A phenylalanine near the C-terminus marks the binding site on Transfer Agent, a protein from Alphaproteobacteria. Its ring belongs to a largely helical surface of leucines, isoleucines and other phenylalanines, interspersed with a few polar and acidic side chains. The binder is a 70-residue miniprotein that meets this surface with two helices.

Target sequence: MVNRYRGEVALMVEGRALPMRLTLGALAELEHAFSVESLPALGERFATGQLSSRDIVRILGAGLRGGGGALSDDAVAQLAFDGGLNGAIAAAINLLDATFAPAGQGESPRPPSPPVP

Starting binder sequence: SLEGLSPEEREKVIRDRQIKIMALAIFILEGLIKILKAKGGEIPDTKRLIKKAESVIAMAARRKRALEAQ

In silico complex, binder last:
């Protein structure tokens, strides 16, 4: 079972929930994979849509391995994601959200209003 | 490598790496938002996913600024 409190989220594959987590090792994988190219070149690929499936697979693969799985990115690319590409994008966003949003409901400490970060 | 670095130098290297990771996360999330907007159309969850990604960007940017202030 996936535990959101520990930064785990699920990747749904054919109705099965595969755990993902951005451990320090998974973050190092992403840093290496994306720092091979400059950030401006990466931005151009995002703008042209050429970054979509391959880079999403990199993000999900790092998350799956951080969650304890052993699938290579090539094997991850072969998974039948529930919801297809949109489901994969949602899972990637959820994975990054879980990394920066600890268990609580994500609000800043609450002094008297107004809201502050 | 961290070998031969003072404790202060080691902390700076770790902090600088954390700053890079926050910047990378923001960059990836902004790219995913662009893909969602380009393909968004008739998908009800697209707006929710964009709002979630924007919230994560805001949190990562806040943490990045805090690290940079150290």
């Amino acid at each position: 079972m996936v535990n959101r409190y520990r930064g785990e989220v699920a990747l749904m594959v054919e109705g099965r929930a595969l755990p993902m987590r951005l451990t320090l090792g998974a973050l190092a994988e992403l840093e290496h994979a994306f720092s091979v190219e400059s950030l401006p070149a990466l931005g151009e690929r995002f703008a042209t849509g050429q970054l979509s499936s391959r880079d999403i697979v990199r993000i999900l693969g790092a998350g799956l391995r951080g969650g304890g799985g052993a699938l290579s990115d090539d094997a991850v690319a072969q998974l039948a994601f529930d919801g297809g590409l949109n489901g994969a994008i949602a899972a990637a966003i959820n994975l990054l959200d879980a990394t920066f949003a600890p268990a609580g409901q994500g609000e800043s400490p609450r002094p008297p209003s107004p809201p502050v970060p | 490598s961290l070998e031969g670095l003072s404790p202060e130098e080691r902390e700076k290297v770790i902090r600088d790496r954390q700053i890079k990771i926050m910047a990378l996360a923001i960059f990836i999330l902004e790219g995913l938002i662009k893909i969602l907007k380009a393909k968004g159309g008739e998908i009800p969850d697209t707006k929710r996913l964009i709002k979630k990604a924007e919230s994560v960007i805001a949190m990562a940017a806040r943490r990045k600024r805090a690290l940079e202030a150290q």

In the starting design, Met22, Ala25, Val56 and Ala60 gather around that ring, the target's Phe100. Helix 1 supplies most of the nonpolar contacts, while helix 2 lies along the target from Ala90 to Phe100. All structures and changes in binding described here come from computation, not from measurement. Each mutant is made from the current lead and compared with it, beginning with the starting design.

The first mutant combines Gly31 to Ile with Leu36 to Phe, both in helix 1. The glycine only grazes the target's Phe46, and the leucine rests against its Ile89. The result is a large predicted loss. No reliable bound structure emerges, so although the added bulk may crowd the interface, neither mutation can be singled out.

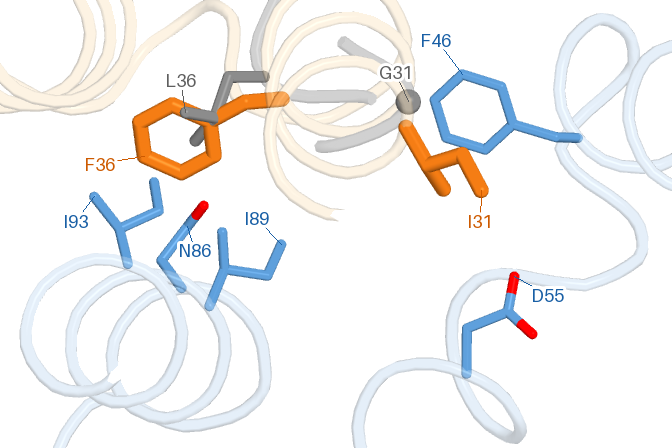
Gly31 to Ile and Leu36 to Phe, with old side chains in gray, new ones in orange, and target residues including Phe46 and Ile89 in blue. Dashes in these pictures mark polar contacts in a single prediction; only those that persist from model to model count as bonds in the text.

Ile21 to Asp changes a helix 1 residue that touches the target's Leu27. This mutant ranks higher and becomes the current lead. Asp21 keeps that contact and reaches the target's Phe100, while the binder's Lys20 gains a salt bridge to target Glu31. The benefit may be partly indirect, since an acid is no obvious partner for two nonpolar side chains.

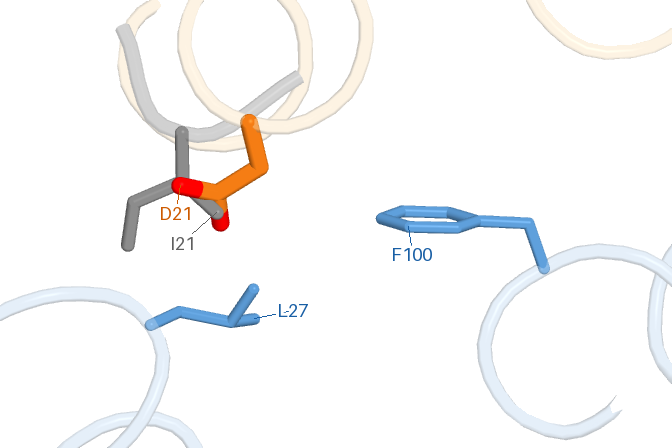
Ile21 to Asp, with target residues Leu27 and Phe100.

Leu24 to His alters the next turn of the helix, where leucine lies against the target's Leu30, Glu31 and Phe34. The mutant is predicted to bind much more weakly. Histidine touches Glu31 and Ser35 but leaves the nonpolar partners, and the binder shifts, losing contacts at Ile28, Leu32 and Lys39. A polar ring probably suits this hydrophobic patch poorly.

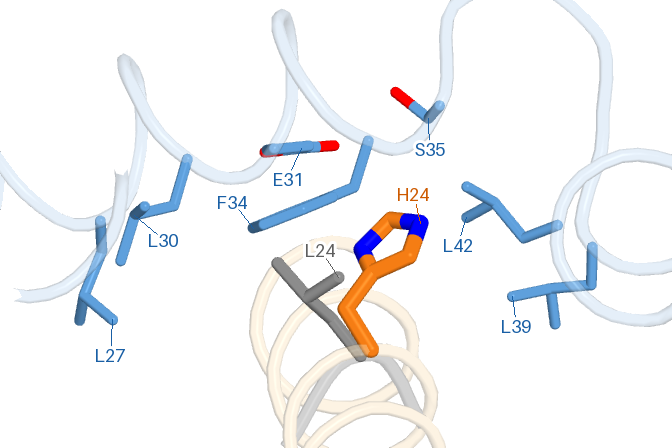
Leu24 to His, with target residues including Leu30, Glu31, Phe34 and Ser35.

Gly31 to Leu adds a side chain where the current lead just brushes the target's Leu51. The ranking is essentially unchanged, and glycine stays. Leucine reaches the target's Phe34, Phe46, Leu51 and Asp55, but the binder moves, parting its Phe27 from Phe46 and its Leu32 from Leu51. The new packing seems merely to replace the old.

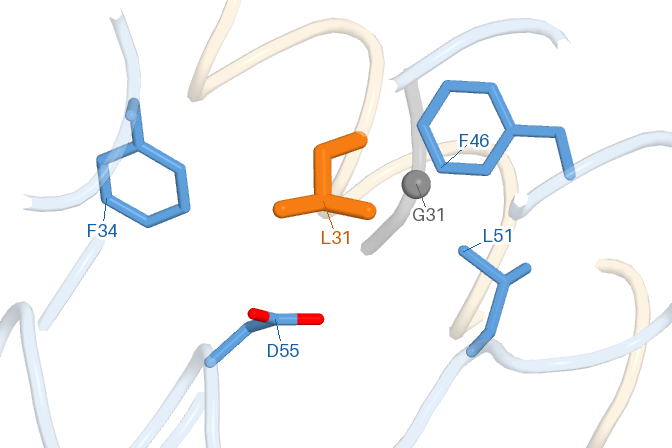
Gly31 to Leu, with target residues Phe34, Phe46, Leu51 and Asp55.

Lys20 to His and Ala53 to Lys change one residue in each helix. Lys20 forms the salt bridge with target Glu31, and Ala53 sits against target Ile93. Together they rank far lower, and the complex cannot be modelled with confidence. Forcing a long, charged chain against isoleucine is a plausible cause, though its effect cannot be separated from that of replacing Lys20.

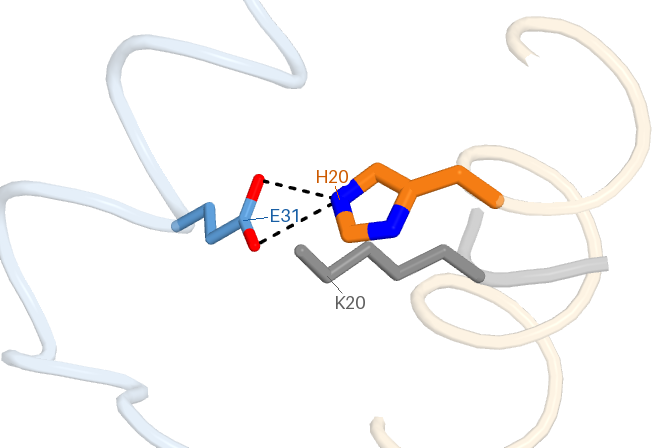
Lys20 to His, with target residue Glu31.

Leu29 to Tyr replaces a helix 1 residue in contact with the target's Ile93 and Leu96. By the score, the mutant is far inferior. Tyrosine still touches Leu96 and hydrogen-bonds to the target backbone at Ile93 and Asp97, but the binder loses its Lys20 salt bridge and some packing by Leu32 and Lys52. The hydrogen bonds apparently do not repay the cost of fitting in a larger ring.

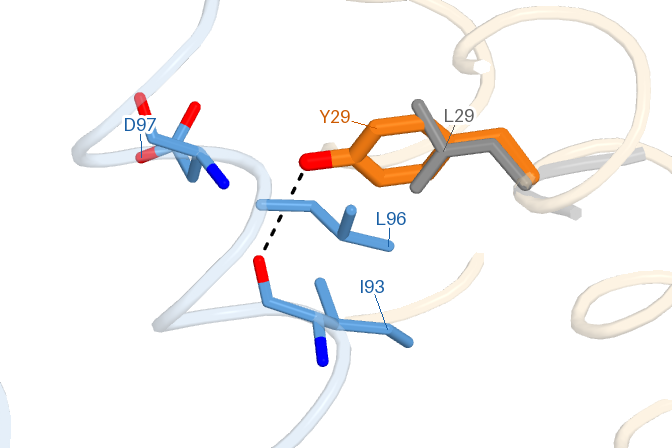
Leu29 to Tyr, with target residues Ile93, Leu96 and Asp97.

Leu32 to Met and Leu36 to Arg affect successive turns of helix 1. Both leucines touch the target's Ile89, and Leu32 also meets its Leu51. A large predicted loss follows, with no dependable structure to inspect. Charge beside Ile89 may be costly, as may the flexibility of methionine, but the pair leaves that question open.

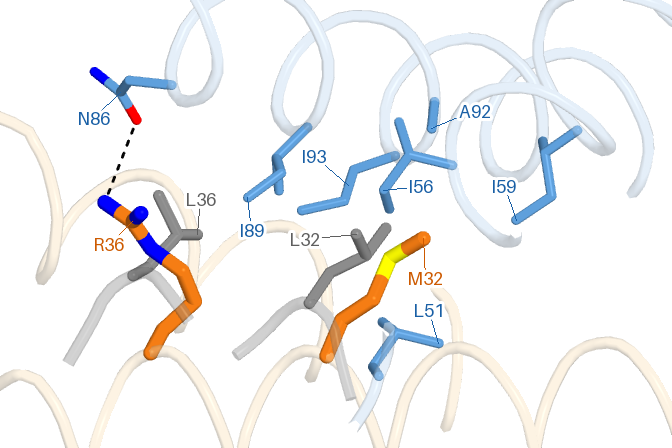
Leu32 to Met and Leu36 to Arg, with target residues including Leu51, Ile56 and Ile89.

Ile28 to Ser changes a helix 1 side chain lodged among the target's Phe34, Ile59 and Leu96. Predicted binding is much weaker. Serine hardly reaches these residues, and new contacts by the binder's Phe27 and Leu32 do not compensate. The small hydroxyl side chain probably leaves a hydrophobic hollow underfilled.

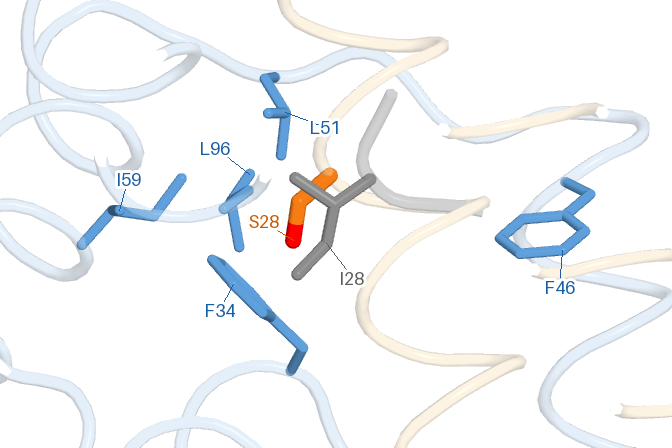
Ile28 to Ser, with target residues Phe34, Phe46, Leu51, Ile59 and Leu96.

The next mutant pairs the same Ile28 to Ser mutation with Ala38 to Thr, at a helix 1 position that has no consistent target contact. It too ranks far lower. Ser28 again only skims the isoleucine's partners, and Thr38 finds none of its own. Because serine alone produces a large predicted loss, it is the likely cause here.

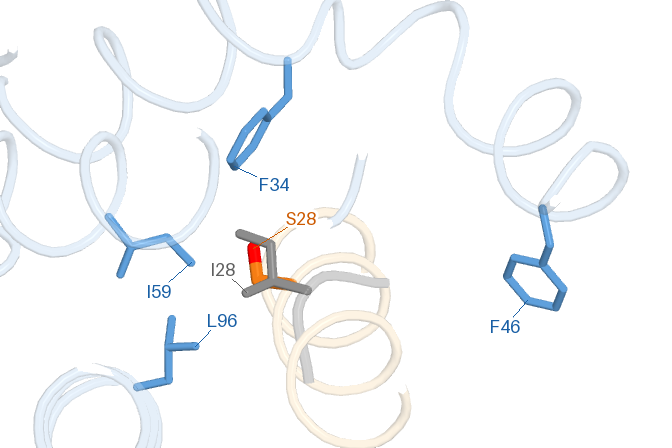
Ile28 to Ser in the double mutant, with target residues Phe34, Phe46, Ile59 and Leu96.

Leu32 to Val shortens the side chain that touches the target's Leu51 and Ile89. The predicted loss is large. Valine leaves both partners and meets the target's Ile93, as does the binder's Leu49. Nonpolar character alone seems insufficient: leucine has the longer reach, and it generally suits a helix better than the beta-branched valine.

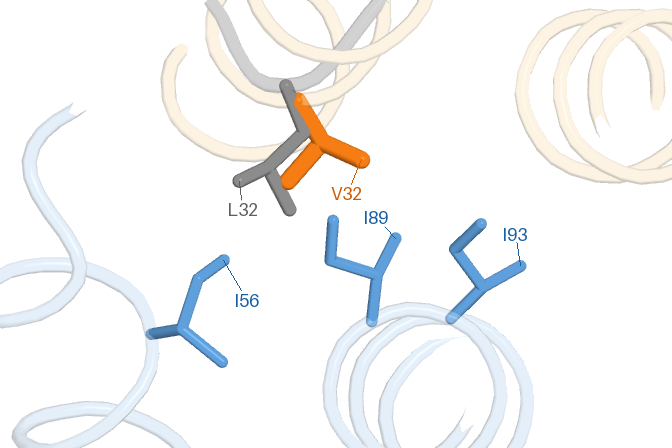
Leu32 to Val, with the old binder overlaid on the new pose and target residues Ile56, Ile89 and Ile93.

Thr46 to Asn concerns a helix 2 residue with no lasting contact with the target. The mutant is predicted to bind more tightly and takes over as the current lead. Asn46 forms a hydrogen bond to target Asn86, although the binder's Lys39 parts from target Leu85. The amide probably reaches a polar partner that the shorter threonine could not engage.

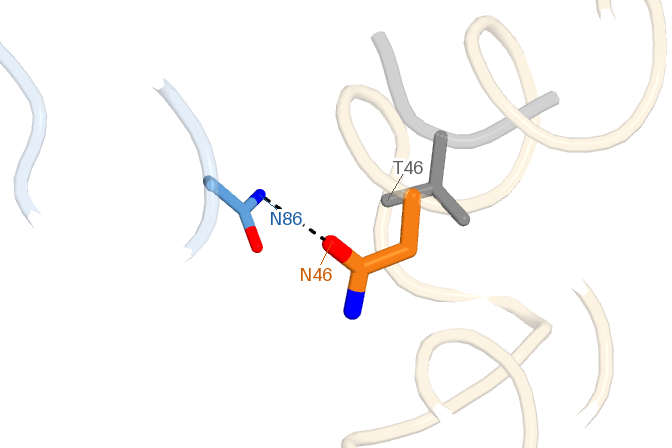
Thr46 to Asn, with target residue Asn86.

Arg63 to Leu lies farther along helix 2, where the arginine has no regular target partner in the current lead. This mutant is inferior by the score. Leucine does settle against target Phe100, and the binder's Phe27 gains a contact with target Gly43, so the contacts do not explain the result.

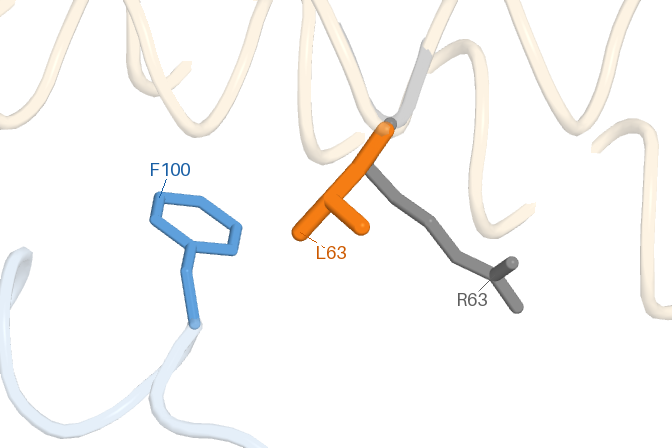
Arg63 to Leu, with the old binder overlaid on the new pose and target residue Phe100.

Asp45 to Leu removes a charge from helix 2 at a point of glancing contact with the target's Asn86. Predicted binding is about the same, and aspartate is retained. Leucine engages Asn86 just as lightly, which suggests that little depends on this side chain.

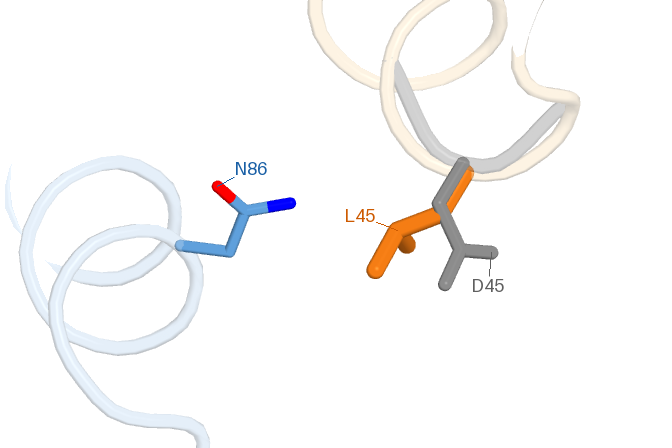
Asp45 to Leu, with target residue Asn86.

Lys20 to Tyr comes together with Ala60 to Ile. In the current lead, the lysine touches target Val36, while the alanine, on helix 2, has no persistent contact. The pair brings a predicted gain, and both mutations are carried forward. Tyr20 lies against the target's Glu31 and Leu39, Ile60 reaches its Phe100, and the binder's Leu49 adds a contact with target Asn86. Either new side chain could help by covering more nonpolar surface, but neither is tested alone.

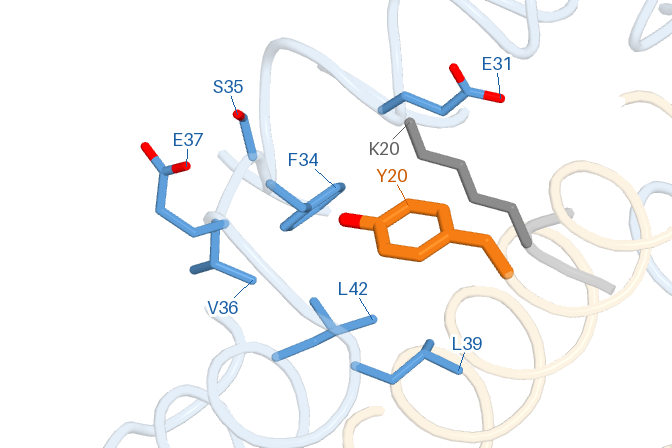
Lys20 to Tyr, with target residues including Glu31, Val36 and Leu39.

Tyr20 to Trp enlarges the ring that now meets the target's Glu31 and Leu39. The mutant ranks about level with the current lead, which keeps its tyrosine. Tryptophan holds on to Glu31 and exchanges Leu39 for Ser35, while the binder's Asp21 gains a Glu31 contact and its Leu24 loses one. The position appears to have room for either ring.

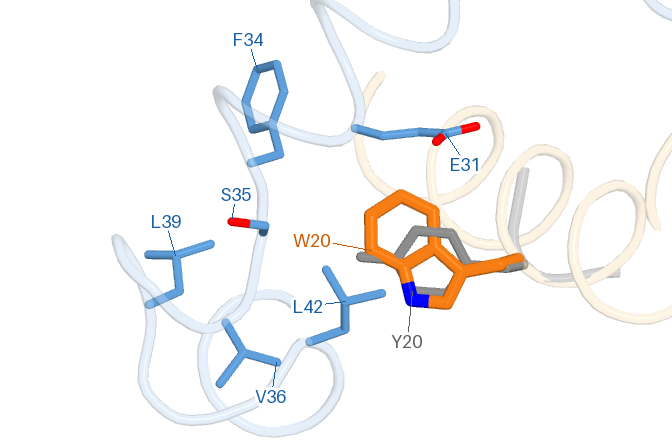
Tyr20 to Trp, with target residues including Glu31, Ser35 and Leu39.

Leu24 to Phe places an aromatic ring where leucine touches the target's Leu30, Glu31, Phe34 and Leu42. There is no appreciable predicted change, and leucine remains. Phenylalanine keeps most of these partners, trading Leu42 for Leu27. Set beside the histidine mutant, this suggests that nonpolar character matters more here than exact shape.

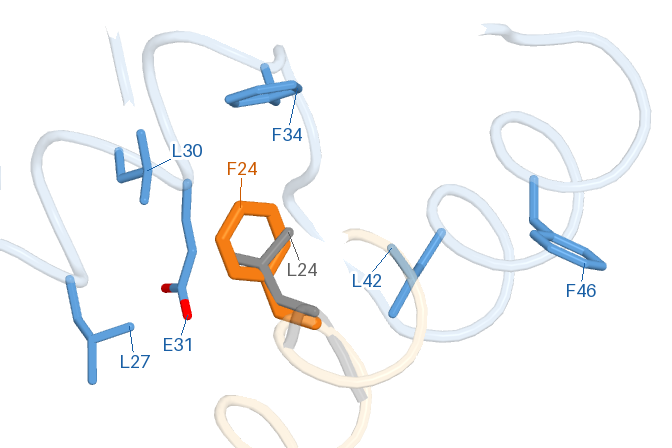
Leu24 to Phe, with target residues including Leu27, Leu30, Phe34 and Leu42.

The highest-ranked lead of the series carries Lys20 to Tyr, Ile21 to Asp, Thr46 to Asn and Ala60 to Ile. It ranks far higher than the starting design, and its interface is modelled with confidence.

Final binder sequence: SLEGLSPEEREKVIRDRQIYDMALAIFILEGLIKILKAKGGEIPDNKRLIKKAESVIAMIARRKRALEAQ

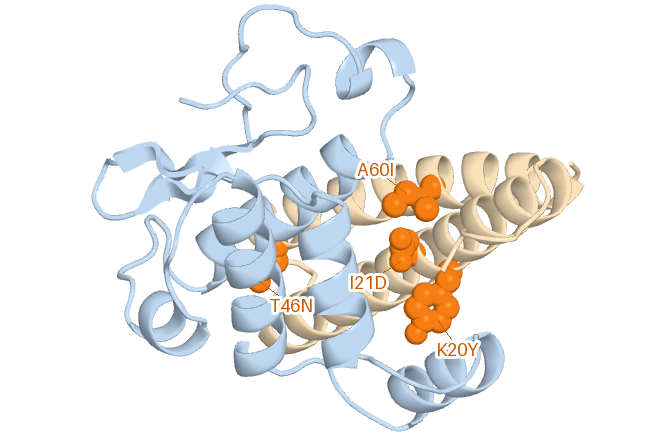
The whole final complex, with the target in pale blue, the binder in pale orange and the side chains that differ from the start as orange spheres.

Against this target, the predictions favor a closely fitted nonpolar stripe along binder helix 1. Position 24 takes leucine or phenylalanine against the target's Leu30 and Phe34. Ile28 fills the space among the target's Phe34, Ile59 and Leu96, Leu29 covers its Ile93 and Leu96, and Leu32 spans its Leu51, Ile56 and Ile89. Leu36 and Ala53 of the binder are prudent to keep, although the evidence for them comes only from double mutants.

Around this core, the predictions favor aspartate at binder position 21 and an asparagine at 46 to pair with target Asn86. They also favor an aromatic ring at 20 combined with isoleucine at 60, which joins the binder's Met22 and Ala25 around target Phe100. Arginine is preferred to leucine at 63, and in the final model it hydrogen-bonds to the target backbone at Phe100 and Ala101. The changes to avoid are polar residues at 24 or 28, a bulky tyrosine at 29 and a shortened side chain at 32. Added nonpolar bulk, such as leucine at 31 or 45, brings no predicted gain in itself.